# Side-chain substitutions in a minibinder against a Uma2 family endonuclease

The surface covered by this binder, on a Uma2 family endonuclease from Bacteroidota, comprised the end of a helix, short stretches of strand and their neighboring loops.

Target sequence: MIDNTVYLQITAPKPHQRIIGKLMMRLGILYYDENKIPFEPFPETMIDENQTSPTPDILLYDNETKTNQIIIEVTGNTGLRKDIEKVKQLVEDYGVPEGFVYNYNTGKWYKYQLGKGEDIDTPSFSHLLHFDLDKLLDR

The 83-residue starting minibinder: SLEEKFKEKFPDEYELIGKENIEKAEKEVRKYIDAGEELTQKTFNKALRKVGFVDLLGKKLGVDFSTVAKIRVFLYQYFKKLQ

Predicted starting complex, target first:
Amino acid sequence: MIDNTVYLQITAPKPHQRIIGKLMMRLGILYYDENKIPFEPFPETMIDENQTSPTPDILLYDNETKTNQIIIEVTGNTGLRKDIEKVKQLVEDYGVPEGFVYNYNTGKWYKYQLGKGEDIDTPSFSHLLHFDLDKLLDR
Amino acid sequence: SLEEKFKEKFPDEYELIGKENIEKAEKEVRKYIDAGEELTQKTFNKALRKVGFVDLLGKKLGVDFSTVAKIRVFLYQYFKKLQ
Repeated sequence: MIDNTVYLQITAPKPHQRIIGKLMMRLGILYYDENKIPFEPFPETMIDENQTSPTPDILLYDNETKTNQIIIEVTGNTGLRKDIEKVKQLVEDYGVPEGFVYNYNTGKWYKYQLGKGEDIDTPSFSHLLHFDLDKLLDR
Repeated sequence: SLEEKFKEKFPDEYELIGKENIEKAEKEVRKYIDAGEELTQKTFNKALRKVGFVDLLGKKLGVDFSTVAKIRVFLYQYFKKLQ
């Protein structure tokens, strides 16, 4: 018997959507309610809306300078290599200061910084936000 | 001028990177503006990468990551105003 659940996990499994939901809600509170971060979080927004361009899972946007400051990709083990490559390319091509990948299977983060490369020492800490993104996933 | 505004806003980084490297970055970015091309984040970052500006600040000169990001924003805003 073919398991129909496989088709749903390929397109947008609940583990992926849970992480996106937590990050968007908690980043949204920090931005809209508490004024504690300077960048507005957007889900599934094209990195350059003036032309066909890639769509990161989460994009943090500076409304004052009209620049993308942080991108976050969420994936599982099977998509990890591809999302790491995607984040590196977006950071380099679109000048995004910080790019992150979160692996919902392992709970591990990857960070790539424009001008510095991969940061293996503090892979979930955002220097632009001045806090650890992993804390937004504690509950 | 770019150099004067750079020195005013980022005096420590100006002393590290020097007038010549700022002028090199300006020359490269101005190629797009002078050609009548719209300056976008992609073309701006391509210009800075061609002259190695961000790598010079971050990797070679050790400028703090948050400051490098602020310098990039400053430069982008400066050149966007010229269009």

Binder helix 4 lay against target E92, Y94 and G95, helix 5 met target L114 through K116, and helix 6 reached from target H127 across P97 to T65. All structures and outcomes here were computed, and none was tested experimentally. Each candidate carried one substitution in the parent sequence, meaning the best design up to that point.

## V73T

Binder V73, in helix 6, rested against target T65. The prediction marked V73T as strongly affinity-enhancing, and it was carried forward. Threonine kept the same contact. It has nearly the shape of valine, so its hydroxyl probably suited this polar patch better than a methyl group did.

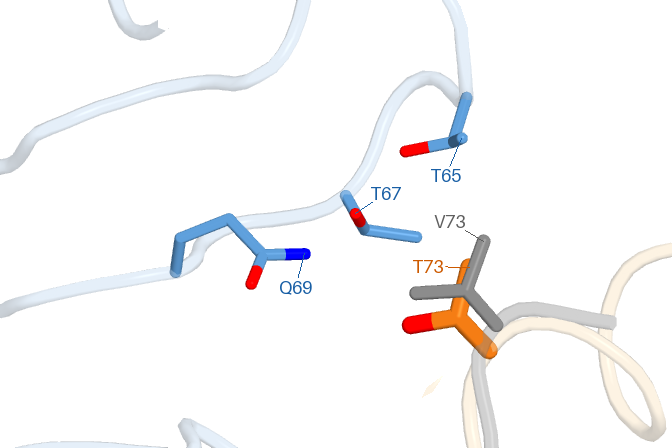
V73T beside target T65, T67 and Q69, with the old side chain gray, the new one orange and target residues blue. Only one of the repeated predictions is pictured each time, with dashes for its possible hydrogen bonds; the description keeps to bonds found in a majority of the models.

## A25L

Binder A25, in helix 3, had no lasting contact with the target. A25L probably left the binder holding less tightly, according to the modelling, and was dropped. Leucine made no steady contact either, but binder N45 left target G95 and binder Y76 left target T67. The extra bulk may have shifted the helices from within.

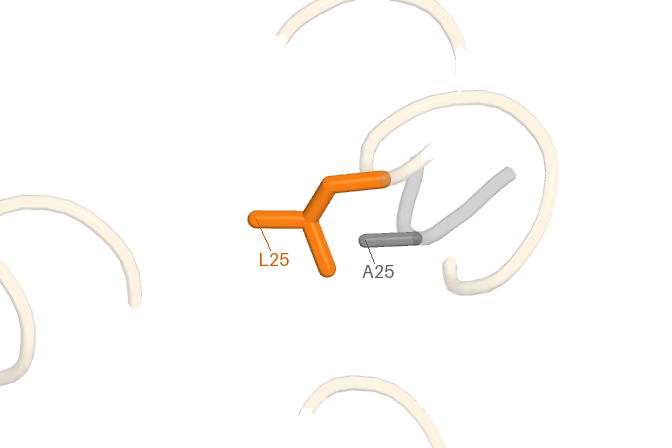
A25L, with no target residue near enough to draw.

## S66V

Binder S66, in helix 6, only grazed target H127. The S66V variant's predicted affinity appeared higher than that of the parent sequence, which it replaced. Valine settled against H127, presumably because its branched carbons offered the ring more surface.

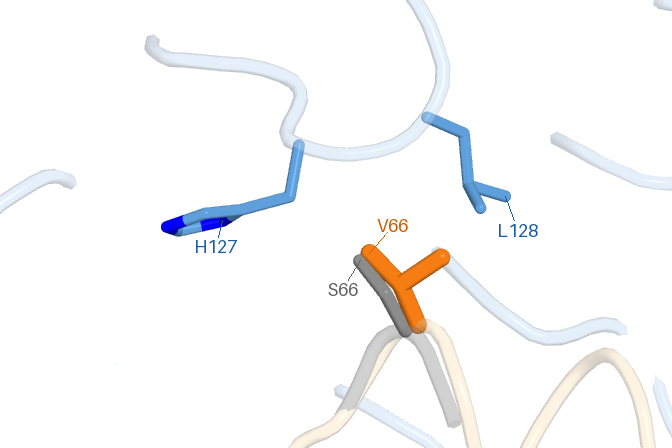
S66V with target H127 and L128.

## D55H

Binder D55, in helix 5, brushed target G115. Against the parent sequence, D55H was predicted to give a poorer binder and was discarded. Histidine brushed G115 too, but binder K59 lost its packing and backbone hydrogen bond with that glycine. Aspartate may have helped position helix 5 along this target loop.

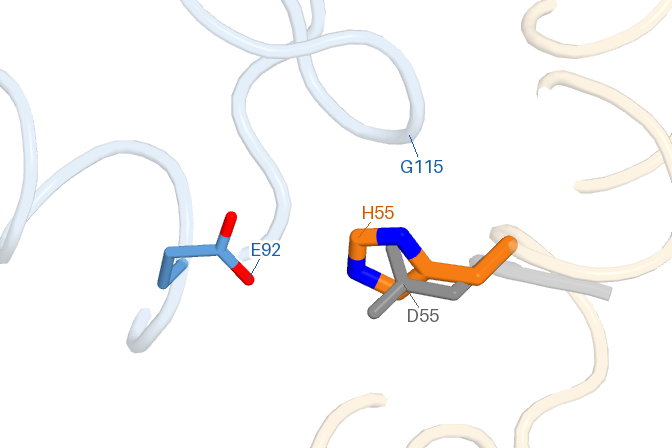
D55H with target E92 and G115.

## R72M

Binder R72, in helix 6, lay on target G95 and hydrogen-bonded to its backbone. Checked in silico, R72M looked like a large upgrade, and it entered the parent sequence. Methionine merely skimmed target L114, and binder K59 lost its backbone bond to target G115. However, binder Q41 now met target T67 and hydrogen-bonded to the backbone of target N68 and G95. Removing the arginine plausibly let helix 4 seat itself better.

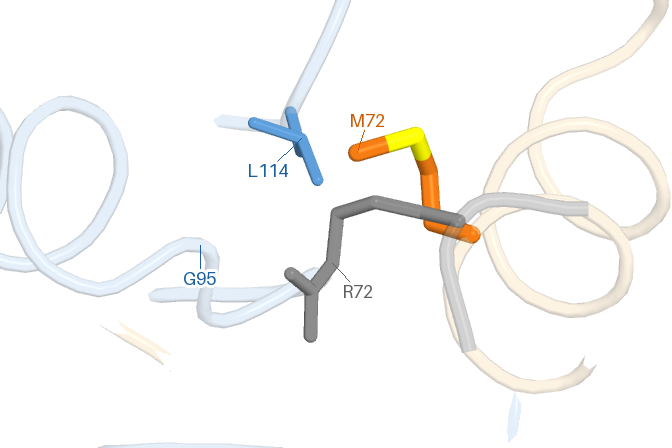
R72M with target G95 and L114.

## V63I

Binder V63, in the loop before helix 6, hydrogen-bonded through its backbone to target K116. The computed outcome of V63I for target engagement was essentially no change, so valine stayed. The bond persisted, as one might expect when the main chain supplies it.

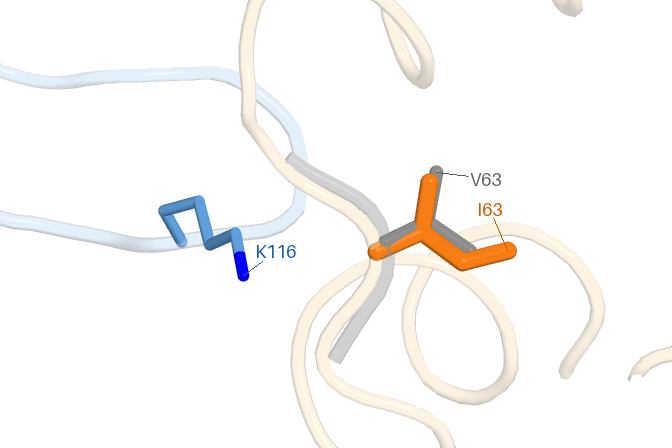
V63I with target K116.

## Q77I

Binder Q77, in helix 6, leaned on target T65. Q77I was predicted to be roughly affinity-neutral and was not retained. Isoleucine leaned on the same threonine, suggesting that this contact did not need the amide.

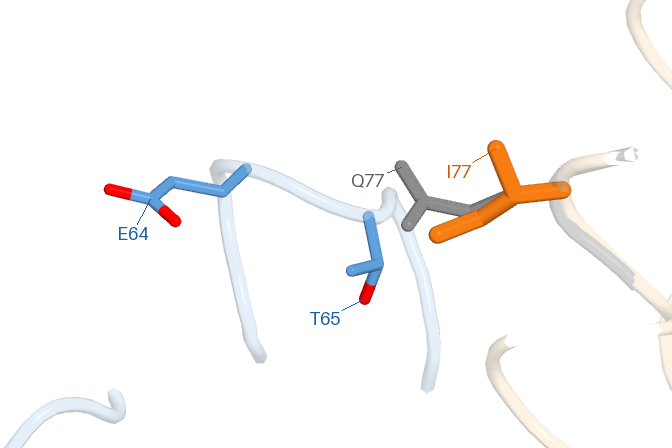
Q77I with target E64 and T65.

## T73Y

By now binder T73 both touched target T65 and hydrogen-bonded to target Q69. T73Y was expected to leave the binder holding far less tightly, and threonine stayed. Tyrosine lay against target T67 instead, while binder Q41 lost that residue and its bonds to the target backbone. The ring was probably too large for the site and forced a different pose.

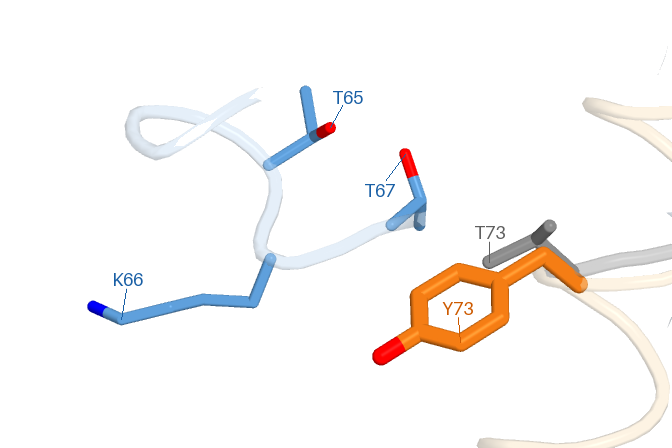
T73Y with target T65, K66 and T67, the old binder overlaid on the new pose.

## Q41K

Binder Q41, in helix 4, lay against target T67 and N68 and bonded to the backbone of N68 and G95. The Q41K variant's modelled affinity seemed far lower than that of the parent sequence, and it was rejected. Lysine made only glancing contacts with target D48, K66, D93 and Y94, and binder N45 moved from target E92, Y94 and G95 to D93. A long, positively charged side chain apparently could not be housed without moving helix 4.

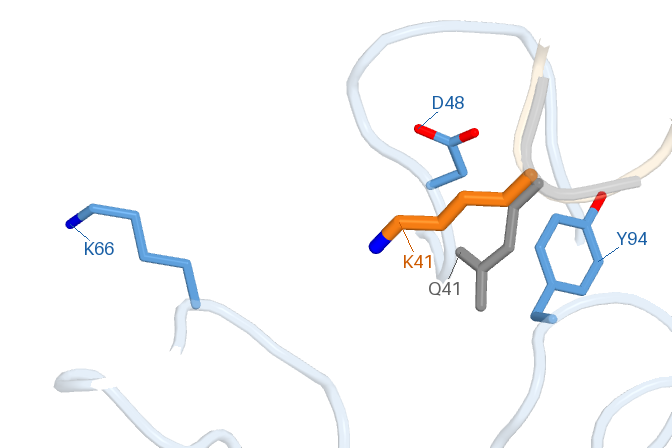
Q41K with target D48, K66 and Y94, the old binder overlaid on the new pose.

## D64W

Binder D64, in the loop before helix 6, lightly touched target K116. Relative to the parent sequence, D64W was predicted to make a poorer binder and was dropped. Tryptophan found no stable partner, and target K116 traded the backbone of binder G58 and V63 for that of G62. Losing a negative charge near this lysine may have been the cost.

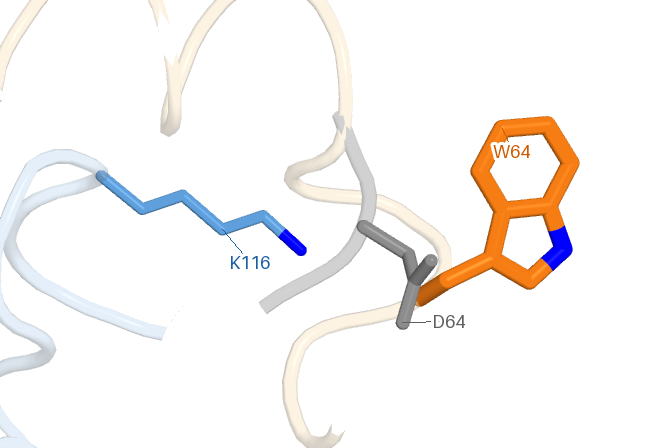
D64W with target K116.

## N45K

Binder N45, in helix 4, bonded to the backbone of target E92 and rested on target Y94 and G95. In silico, N45K looked like a wash, and asparagine stayed. Lysine kept the backbone bond and formed a salt bridge with E92, but binder R49 lost its own bridge to that glutamate. One ion pair seems simply to have replaced another.

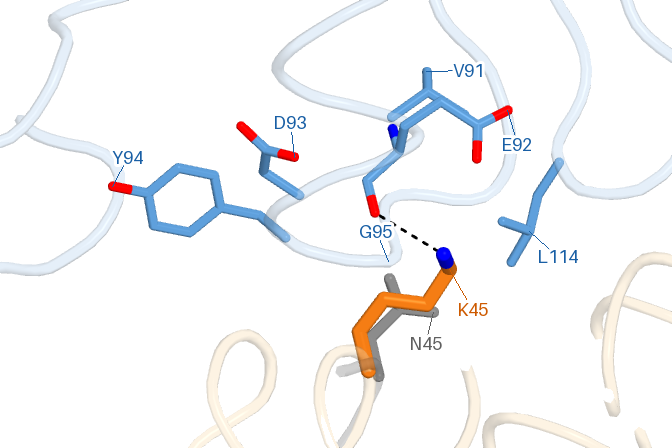
N45K with target V91 through G95 and L114.

## T73E

Binder T73 still sat against target T65, bonded to target Q69. The predicted outcome of T73E for engagement was a loss, and it was set aside. Like tyrosine, glutamate moved to target T67, and binder Q41 again lost its bonds to target N68 and G95. Polarity alone was evidently insufficient, and the site probably also required a short side chain.

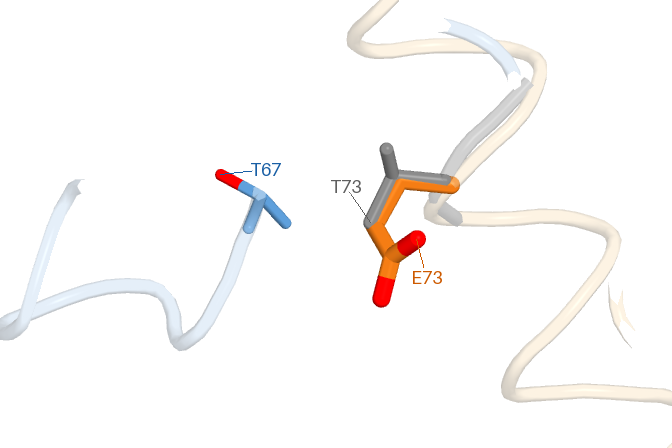
T73E with target T67, the old binder overlaid on the new pose.

## F65W

Binder F65, in helix 6, nestled among target P97, E98, Q113, H127 and L128. The calculation classed F65W as strongly affinity-reducing, so phenylalanine remained. Tryptophan kept those neighbors, reached target K116 and bonded to the backbone of target L114. Yet binder G58 and V63 lost their bonds to K116, and binder K59 left target G115. The larger ring likely disturbed the fit along that loop.

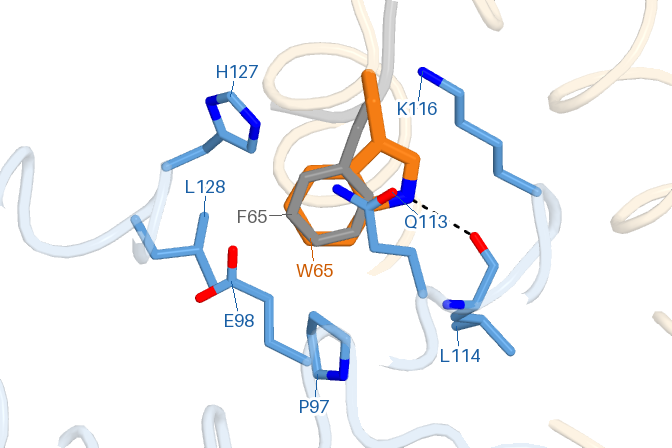
F65W with target P97, E98, Q113, L114, K116, H127 and L128.

## D55E

In this parent sequence, binder D55 had no persistent target contact. As modelled, D55E probably left the binder gripping much less tightly, and it was discarded. Glutamate grazed target G115, while binder K59 lost that contact, binder G58 its bond to target K116, and binder R49 its salt bridge to target E92. Because charge was conserved, and histidine had also unsettled helix 5, aspartate's particular geometry seemed to matter.

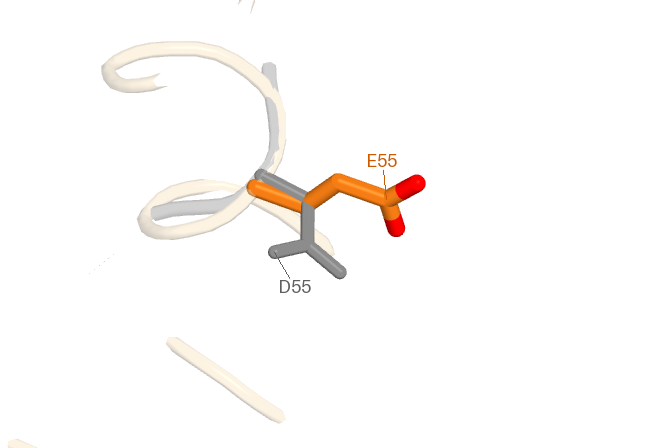
D55E, with no target residue close enough to show.

## V68W

Binder V68, in helix 6, just reached target L114. Compared with the parent sequence, V68W was predicted to yield a weaker binder and was not kept. Tryptophan pressed against target P97 and L114, while binder N45 lost target Y94. Crowding was possible, but the contacts did not clearly explain the loss.

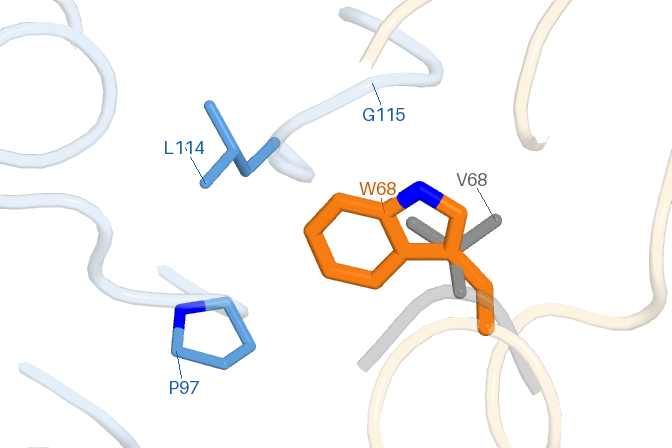
V68W with target P97, L114 and G115.

## D64T

Binder D64 remained in marginal contact with target K116. Checked computationally, D64T looked like a downgrade, and aspartate stayed. The contacts were unchanged and offered no explanation, although threonine, like tryptophan, removed a charge that may have attracted the lysine from a distance.

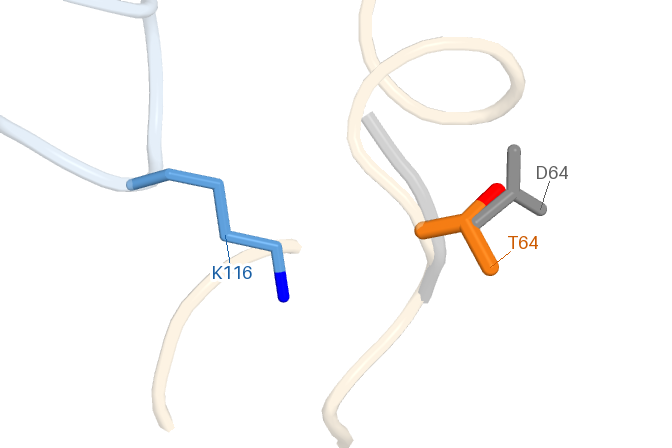
D64T with target K116.

## Q41T

Binder Q41 still touched target T67 and N68 and bonded to the backbone of N68 and G95. The modelled outcome of Q41T for engagement was little or no change, so glutamine stayed. Threonine rested on target Y94 without those bonds, binder N45 lost its usual contacts, and binder V66 gained target L128. The glutamine's bonds thus appeared dispensable, pointing to lysine's charge or length as the trouble in Q41K.

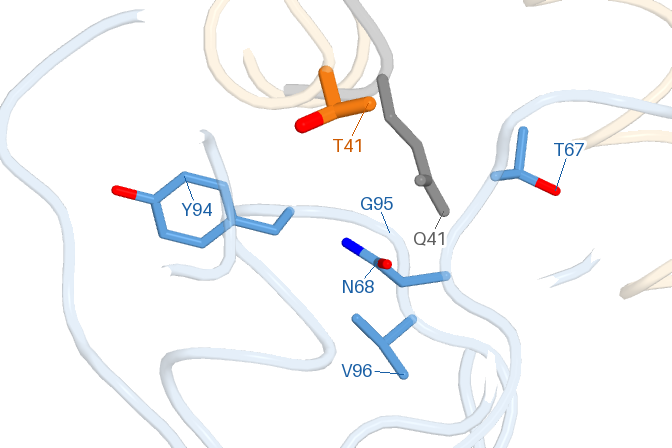
Q41T with target T67, N68, Y94, G95 and V96.

## The final design and the target's preferences

The best design combined V73T, S66V and R72M. It ranked far above the start, and its interface was predicted with confidence.

Final sequence: SLEEKFKEKFPDEYELIGKENIEKAEKEVRKYIDAGEELTQKTFNKALRKVGFVDLLGKKLGVDFVTVAKIMTFLYQYFKKLQ

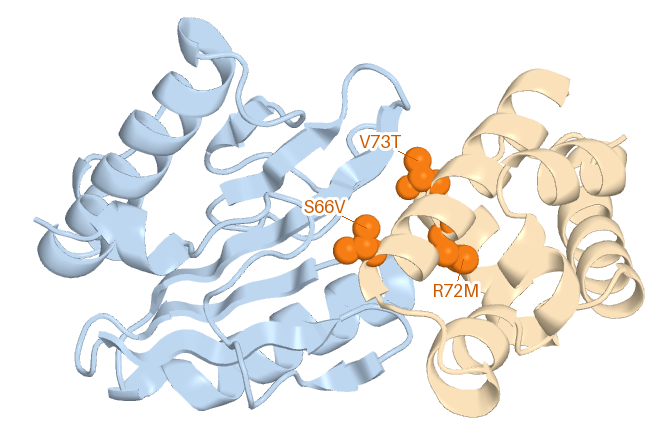
The final complex, with the target pale blue, the binder pale orange and side chains differing from the start as orange spheres.

On binder helix 6, the predictions favored phenylalanine at 65 in the site around target P97 and L128, a compact hydrophobe at 66 against target H127, methionine over arginine at 72, and a small, polar threonine at 73 beside target T65 and Q69. On helix 4, they favored neutral glutamine or threonine at 41, while binder R49 paired with target E92 and D93. They also favored aspartate at binder 55 and 64, flanking the stretch whose backbone held target K116. Binder positions 45, 63 and 77 each tolerated the one alternative tried.

The predictions argued against lysine at binder 41, longer side chains at 73, leucine at 25, and tryptophan at 64, 65 or 68. Added bulk sometimes made new local contacts, but it tended to displace others across the interface.